The target was the chemotaxis phosphatase CheX-like domain-containing protein from Acidobacteriaceae.

Target sequence: MPAAHFSTWMDHSVAEVLESMCFLTAEESTLPMEQHGEALVSRRLEFRGPELGCFGVQTTLPTARMIACNLLGEELEEITEEQAGEAVGEIANMVCGAFLARFEAKQAFDLTHPHMDHPLEQSEASATRISRSFLIEEGGLIAWMEIEEGK

Starting minibinder sequence: DLKEEIRRLVALAQYLLANSENFDFLEKIFRHRLRAYEEDEDGDEEEKEQMIRFLNLIIETIERRRNR

A model of the two together, with the target as the first chain:
Amino acid sequence: MPAAHFSTWMDHSVAEVLESMCFLTAEESTLPMEQHGEALVSRRLEFRGPELGCFGVQTTLPTARMIACNLLGEELEEITEEQAGEAVGEIANMVCGAFLARFEAKQAFDLTHPHMDHPLEQSEASATRISRSFLIEEGGLIAWMEIEEGK
Amino acid sequence: DLKEEIRRLVALAQYLLANSENFDFLEKIFRHRLRAYEEDEDGDEEEKEQMIRFLNLIIETIERRRNR
Repeated sequence: MPAAHFSTWMDHSVAEVLESMCFLTAEESTLPMEQHGEALVSRRLEFRGPELGCFGVQTTLPTARMIACNLLGEELEEITEEQAGEAVGEIANMVCGAFLARFEAKQAFDLTHPHMDHPLEQSEASATRISRSFLIEEGGLIAWMEIEEGK
Repeated sequence: DLKEEIRRLVALAQYLLANSENFDFLEKIFRHRLRAYEEDEDGDEEEKEQMIRFLNLIIETIERRRNR
């Protein structure tokens, strides 16, 4: 099982997307994402194909606004909460795509559109889970994935 | 390596175009990127021309999908 590679794939996929699209460097962090009363922005998508599962990104609203600012080229003060959420959704699209490409599967994956993440009330008991934390300048970002076993 | 950077951007653009519903947001992303290359006076001219051409194609694709 390639599960031993998933953390590396996640780190590389996050770094590639943030550097290429947002001109941001993400440093791997072993610490939990710090929250100081800040609102959270979360987006999730599901994927189907050679593997089944879901993928998500969570960050703070200030970090999400910074990401949106860099993606859109607008002033930070002009970024709405909606735009910040949309930016996180598009980051999830790209990171998930880059991650799944590393399977090098012959069959394509189908992904749902990113949507607001509701806290997982129940995980699949047989799912492989990967969660990686990153520090982006002064903010934190979590990228996570669940892959159903038994493909 | 510019050719590798272009390949990465193509792949990322494909992920966005495949799964995003918000074509106005996507167009803003790529128009911002296009302006950055058009205003870059220090870059290699051949590399800039290749990237500008690619970005214009992506923007045209977004426009066609919006009007479909």

All structures and binding changes described here were computed predictions, not measurements.

The first candidate, L16K/N19Y/F30G, was predicted to make the binder far less sticky toward the target, so the starting design stayed. No reliable pose emerged. Binder L16 had rested against target E90 and M94, and lysine may have suited that partly nonpolar site poorly. Glycine could also have destabilized the binder's second helix.

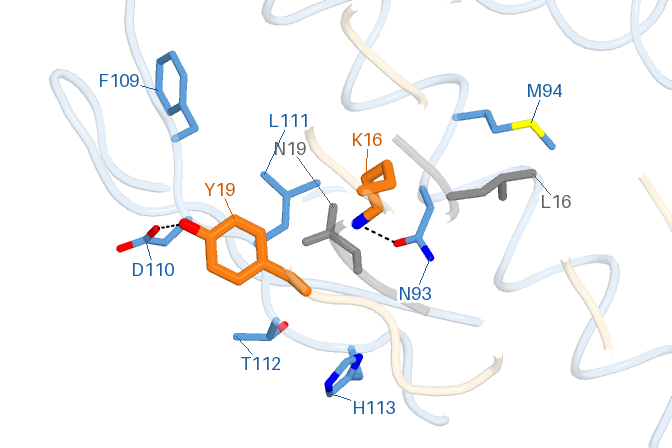
N19Y and L16K near target M94, L111 and H113, with old side chains gray, new ones orange and target residues blue. These views use one predicted model apiece and draw its polar contacts as dashes; a bond that most other predictions lack is treated as absent in the text.

Versus the best design so far, R8L/I29F was predicted to bind worse. Binder L8 reached target E16 and M21, and F29 added M21 while keeping L71. However, binder L12 lost target V17, and binder Y15 lost target M94 and A98, suggesting that the new packing displaced the first helix.

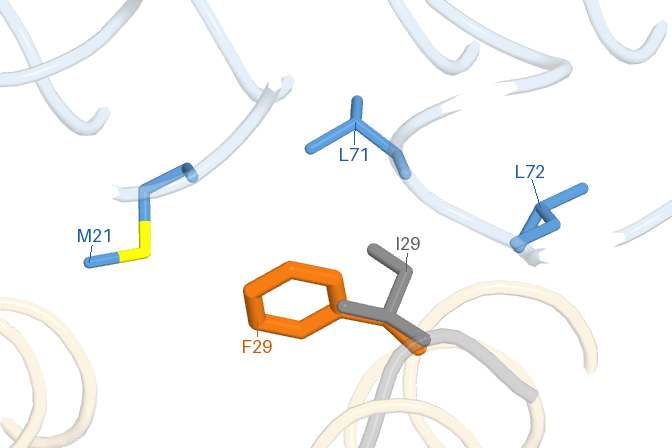
I29F beside target M21, L71 and L72.

Our calculations indicated that Y15F/L16H strongly disfavored complex formation. Without its hydroxyl, binder F15 made no hydrogen bond to the target G97 backbone, and it traded M94 and A98 for L111. Binder H16 hydrogen-bonded to target E90 and N93, apparently too little compensation.

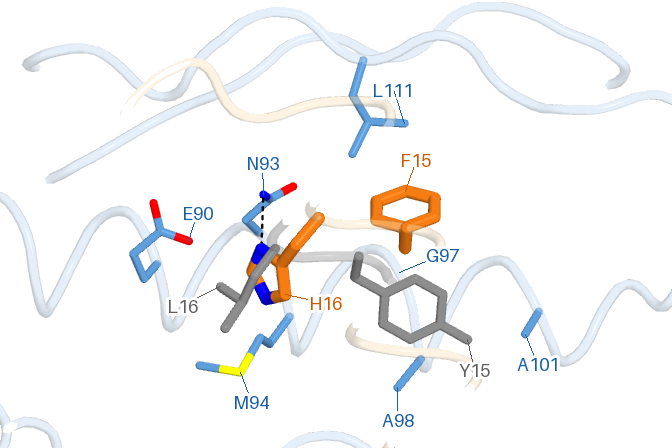
Y15F and L16H with target E90, N93, M94 and G97.

L12K/F25A/K28Y left the modelled binder much less sticky, with no dependable placement. Binder L12 had touched target V17, M21 and M94, an unlikely home for a charge. The other edits removed the ring lying across target L72, Q83, E86, A87 and E90, and a salt bridge to target E74.

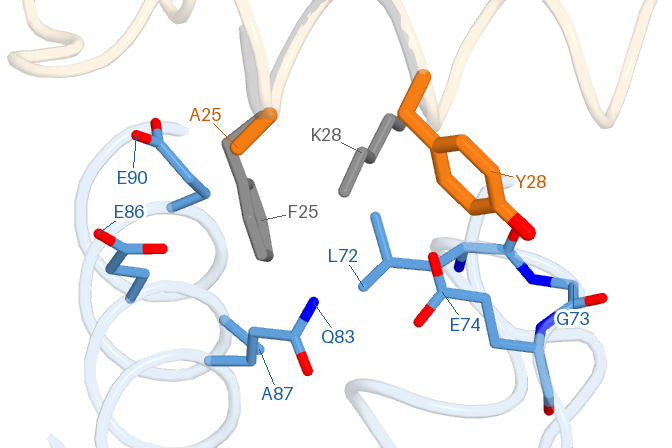
F25A and K28Y overlaid on the earlier pose, near target L72, E74 and A87.

Compared with the best design so far, N19H/G43D/M51F was expected to bind far worse. Binder H19 stayed against target L111 and hydrogen-bonded to its backbone, but the bond to target H113 disappeared, and binder Y15 left target M94. Binder positions 43 and 51 made no lasting target contact, so any effect there was probably indirect.

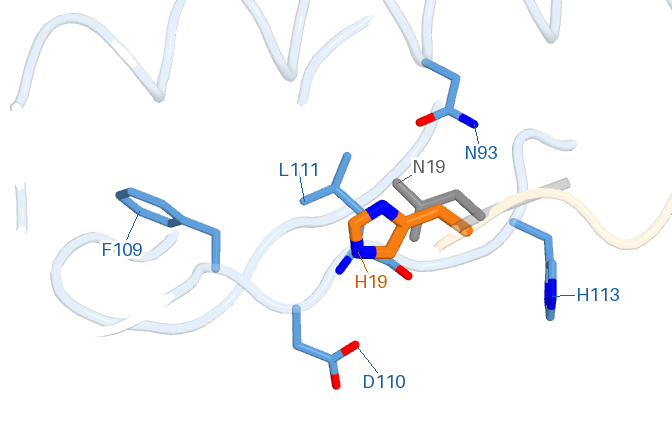
N19H beside target L111 and H113.

The calculations showed N19D/H32K weighing heavily against complex formation, and the pose was uncertain. Binder N19 had engaged target L111 and H113, while binder H32 had covered target L72 and G73. Both edits introduced charges, which may have been costly to bury.

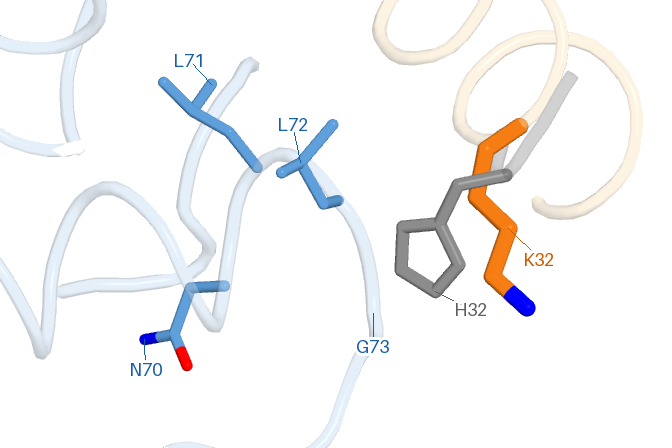
H32K near target L71, L72 and G73.

S20T/N22E/F25Q rendered the binder far less sticky in the model, which found no convincing pose. Binder S20 and N22 had hydrogen-bonded to target E90 and E86, respectively. Those acids may have repelled the new glutamate, while glutamine lacked the flat nonpolar face of binder F25.

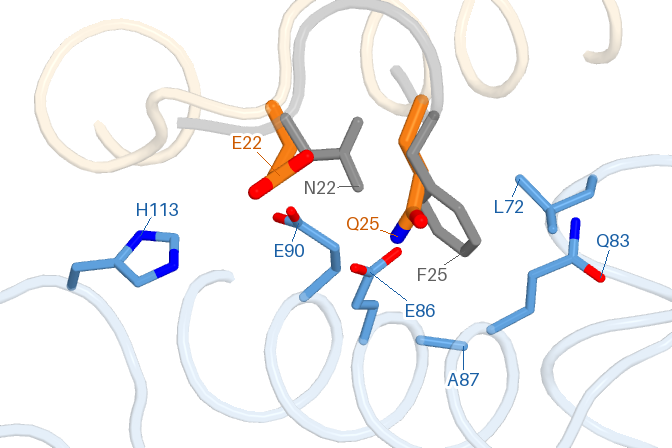
F25Q and N22E near target L72, E86 and E90.

Against the best design so far, R8T/Y15M/N22Y was predicted to bind far worse and could not be placed reliably. Binder R8 had only grazed target S20. Likelier costs were replacing binder Y15, which had covered target M94, G97 and A98, and binder N22, the small partner of target E86.

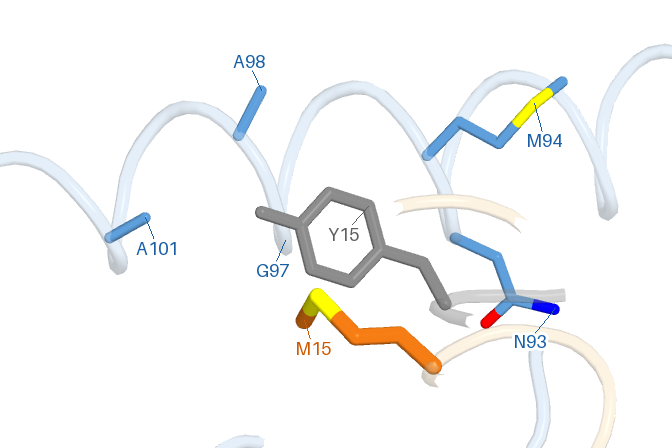
Y15M overlaid on the earlier pose, near target M94, G97 and A98.

Our calculations indicated that Y15W/R33Q/A36I was roughly neutral toward complex formation, and it was not kept. Binder W15 hydrogen-bonded to target N93 instead of G97. Binder Q33 largely withdrew from target S20 and F23, but binder I36 took over the F23 contact. Gains and losses seemed to cancel.

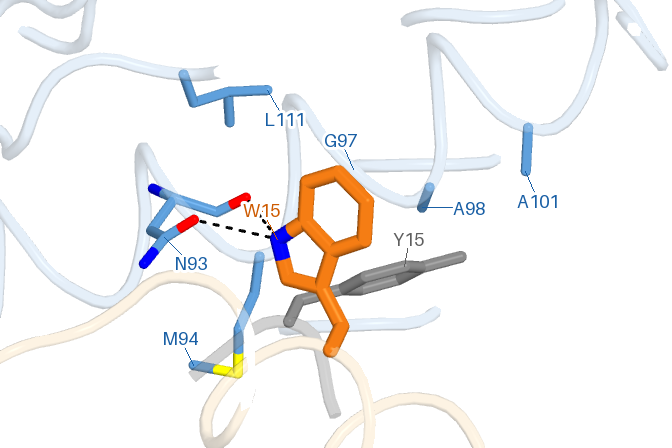
Y15W with target N93, G97 and L111.

L16I/S20N/I29V was predicted to make the binder much less sticky. Binder N20 and V29 kept their respective target partners, E90 and L71, whereas binder I16 held target M94 but lost E90. Binder L12 and Y15 also shed nonpolar contacts, perhaps because isoleucine's branch near the backbone shifted the first helix.

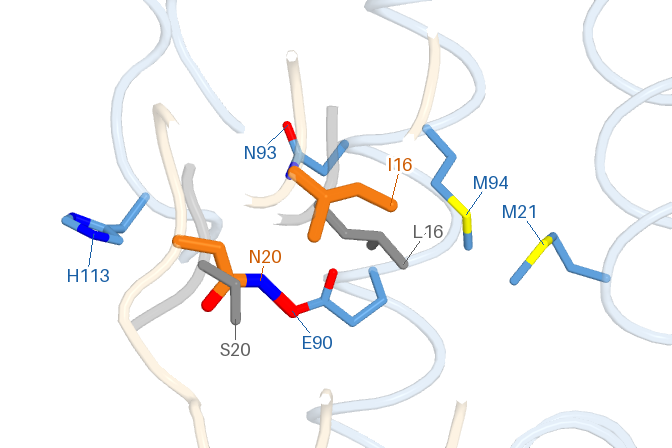
L16I and S20N near target E90 and M94.

Versus the best design so far, I29W/R33T bound worse in the model. Binder W29 spread across target M21, L71, E90 and M94, but the short T33 lost target F23 and the S20 backbone. As with I29F, binder Y15 left target M94 and A98, hinting that a large ring at 29 crowded the interface.

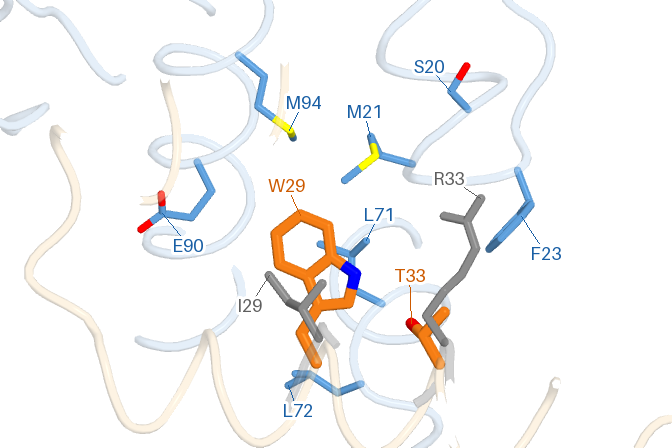
I29W and R33T with target S20, M21, F23 and L71.

By our calculations, Y15L/E21Q/H32L disfavored complex formation. Binder L15 kept target M94 and G97 but lost A98 and the backbone hydrogen bond. Binder L32 gave up target L72. Since binder Q21 preserved the contacts with target H113, the leucines seemed the likelier cause.

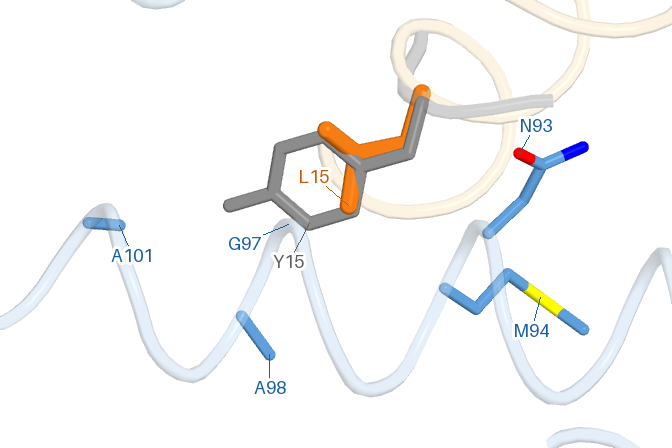
Y15L beside target M94, G97 and A98.

L12W/N19M/E21T sharply reduced the binder's predicted stickiness. Binder W12 exchanged target V17 for A98, possibly displacing binder Y15, which lost target M94 and A98. Binder M19 retained that position's contacts, while T21 still touched target H113 but no longer hydrogen-bonded to it.

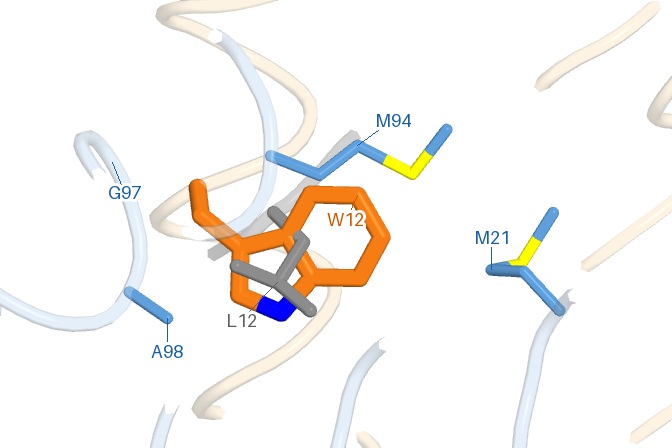
L12W near target M21, M94 and A98, with the old binder overlaid on the new pose.

Relative to the best design so far, L16H/F25K/I29W was expected to bind far worse, and no trustworthy pose was found. Polar side chains replaced the binder's nonpolar contacts with target M94, L72 and A87. The nearby target acids E86 and E90 apparently did not make lysine an adequate substitute.

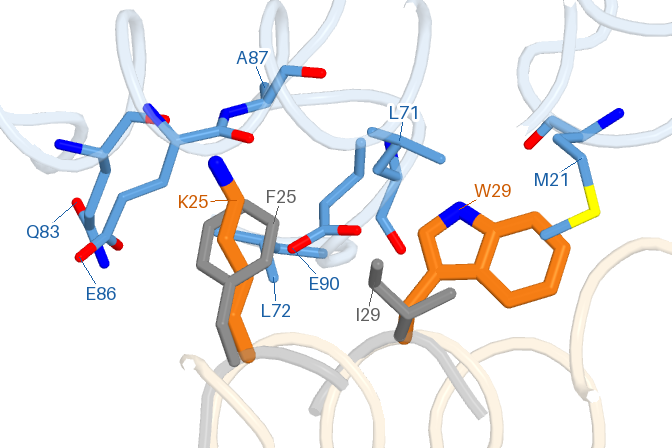
I29W and F25K overlaid on the earlier pose, near target L71, L72 and E90.

Our calculations indicated that A18K/E21N/I29V favored complex formation, and it became the best design so far. Binder K18 hydrogen-bonded to the target F109 backbone, where alanine had made no lasting contact. Binder N21 stayed against target H113 without the hydrogen bond, and V29 kept target L71. Binder F25 traded target Q83 for L71, perhaps using room left by valine, while binder K28 lost its salt bridge to target E74. No single edit could be credited.

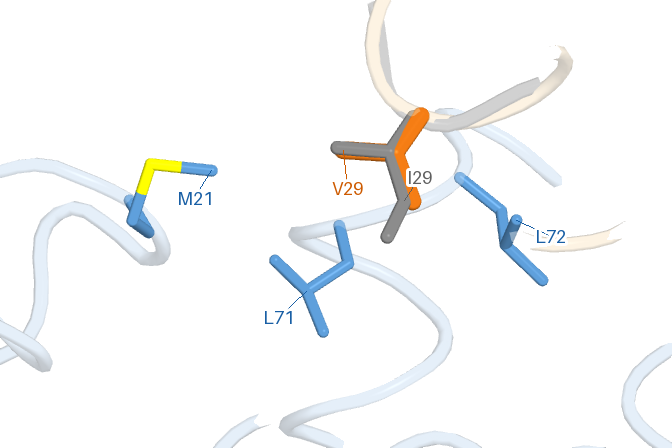
I29V beside target M21, L71 and L72.

On that new background, R8K/L9M/Y15A was predicted to make the binder less sticky and was dropped. Binder K8 remained peripheral and M9 kept target M21. Binder A15 only brushed the target, so losing tyrosine's coverage of target M94, G97 and A98 was the likeliest cause.

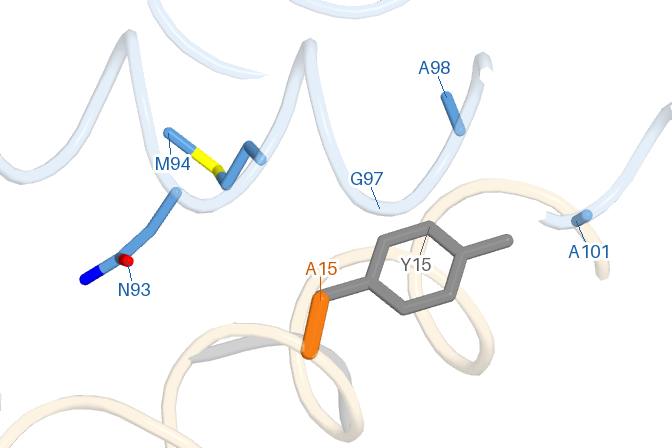
Y15A near target M94, G97 and A98.

Versus the best design so far, S20N/N22Y/F25L was computed to bind far worse, with no settled pose. The edits replaced the binder's hydrogen-bond partners for target E90 and E86. Leucine, though nonpolar, may also have been unable to span target L71, L72 and A87 as phenylalanine had.

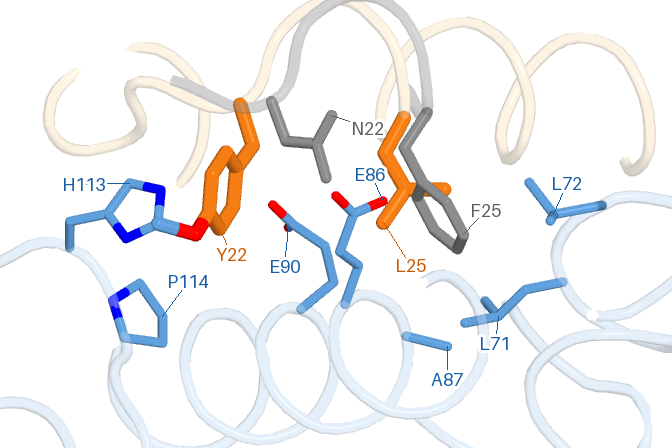
F25L and N22Y near target L72, E86 and E90.

The calculations indicated that Y15L/N19Y favored complex formation, and both edits were kept. Binder L15 covered target M94, G97 and A98, as tyrosine had. Binder Y19 gave up the backbone hydrogen bond to target H113 but extended from L111 onto N93 and G97. This broader packing seemingly also outweighed binder L12 losing target M94 and binder K18 losing target F109. Each edit had appeared in a poorer candidate, suggesting that the accompanying residues mattered.

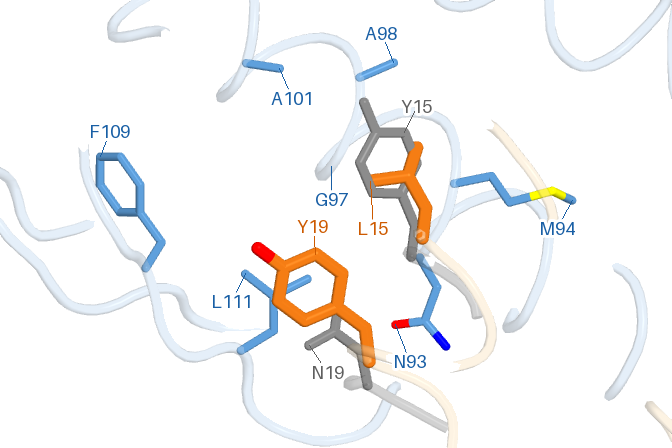
Y15L and N19Y with target N93, M94, G97 and L111.

The best design overall carried Y15L/A18K/N19Y/E21N/I29V and was predicted to bind better than the start. In its confidently modelled interface, binder R8 formed a salt bridge with target E19, and binder N21 did hydrogen-bond to target H113.

Final sequence: DLKEEIRRLVALAQLLLKYSNNFDFLEKVFRHRLRAYEEDEDGDEEEKEQMIRFLNLIIETIERRRNR

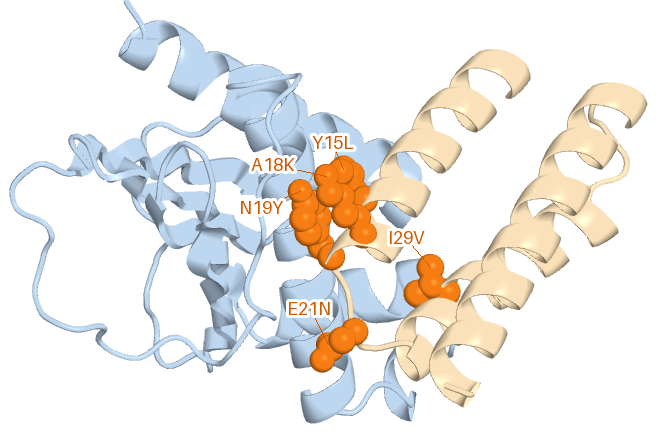
The final complex, with the target pale blue, the binder pale orange and side chains that differ from the start as orange spheres.

Overall, the predictions favored leucines at binder positions 9, 12, 15 and 16 over target V17, M21, M94, G97 and A98, with L15 accompanied by Y19 against target N93 and L111. In the binder's loop, they favored small polar S20, N21 and N22, bonding to target E90, H113 and E86, respectively. On its second helix, they favored aromatic F25 and compact V29 around target L71, with H32 on target L72 and G73 and R33 on target F23.

Because edits always came in groups, the things to avoid were less certain. The predictions went against candidates that put charge or bulk at binder position 12, alanine at 15 or a large ring at 29, and strongly against all that replaced binder L16, S20, N22 or F25.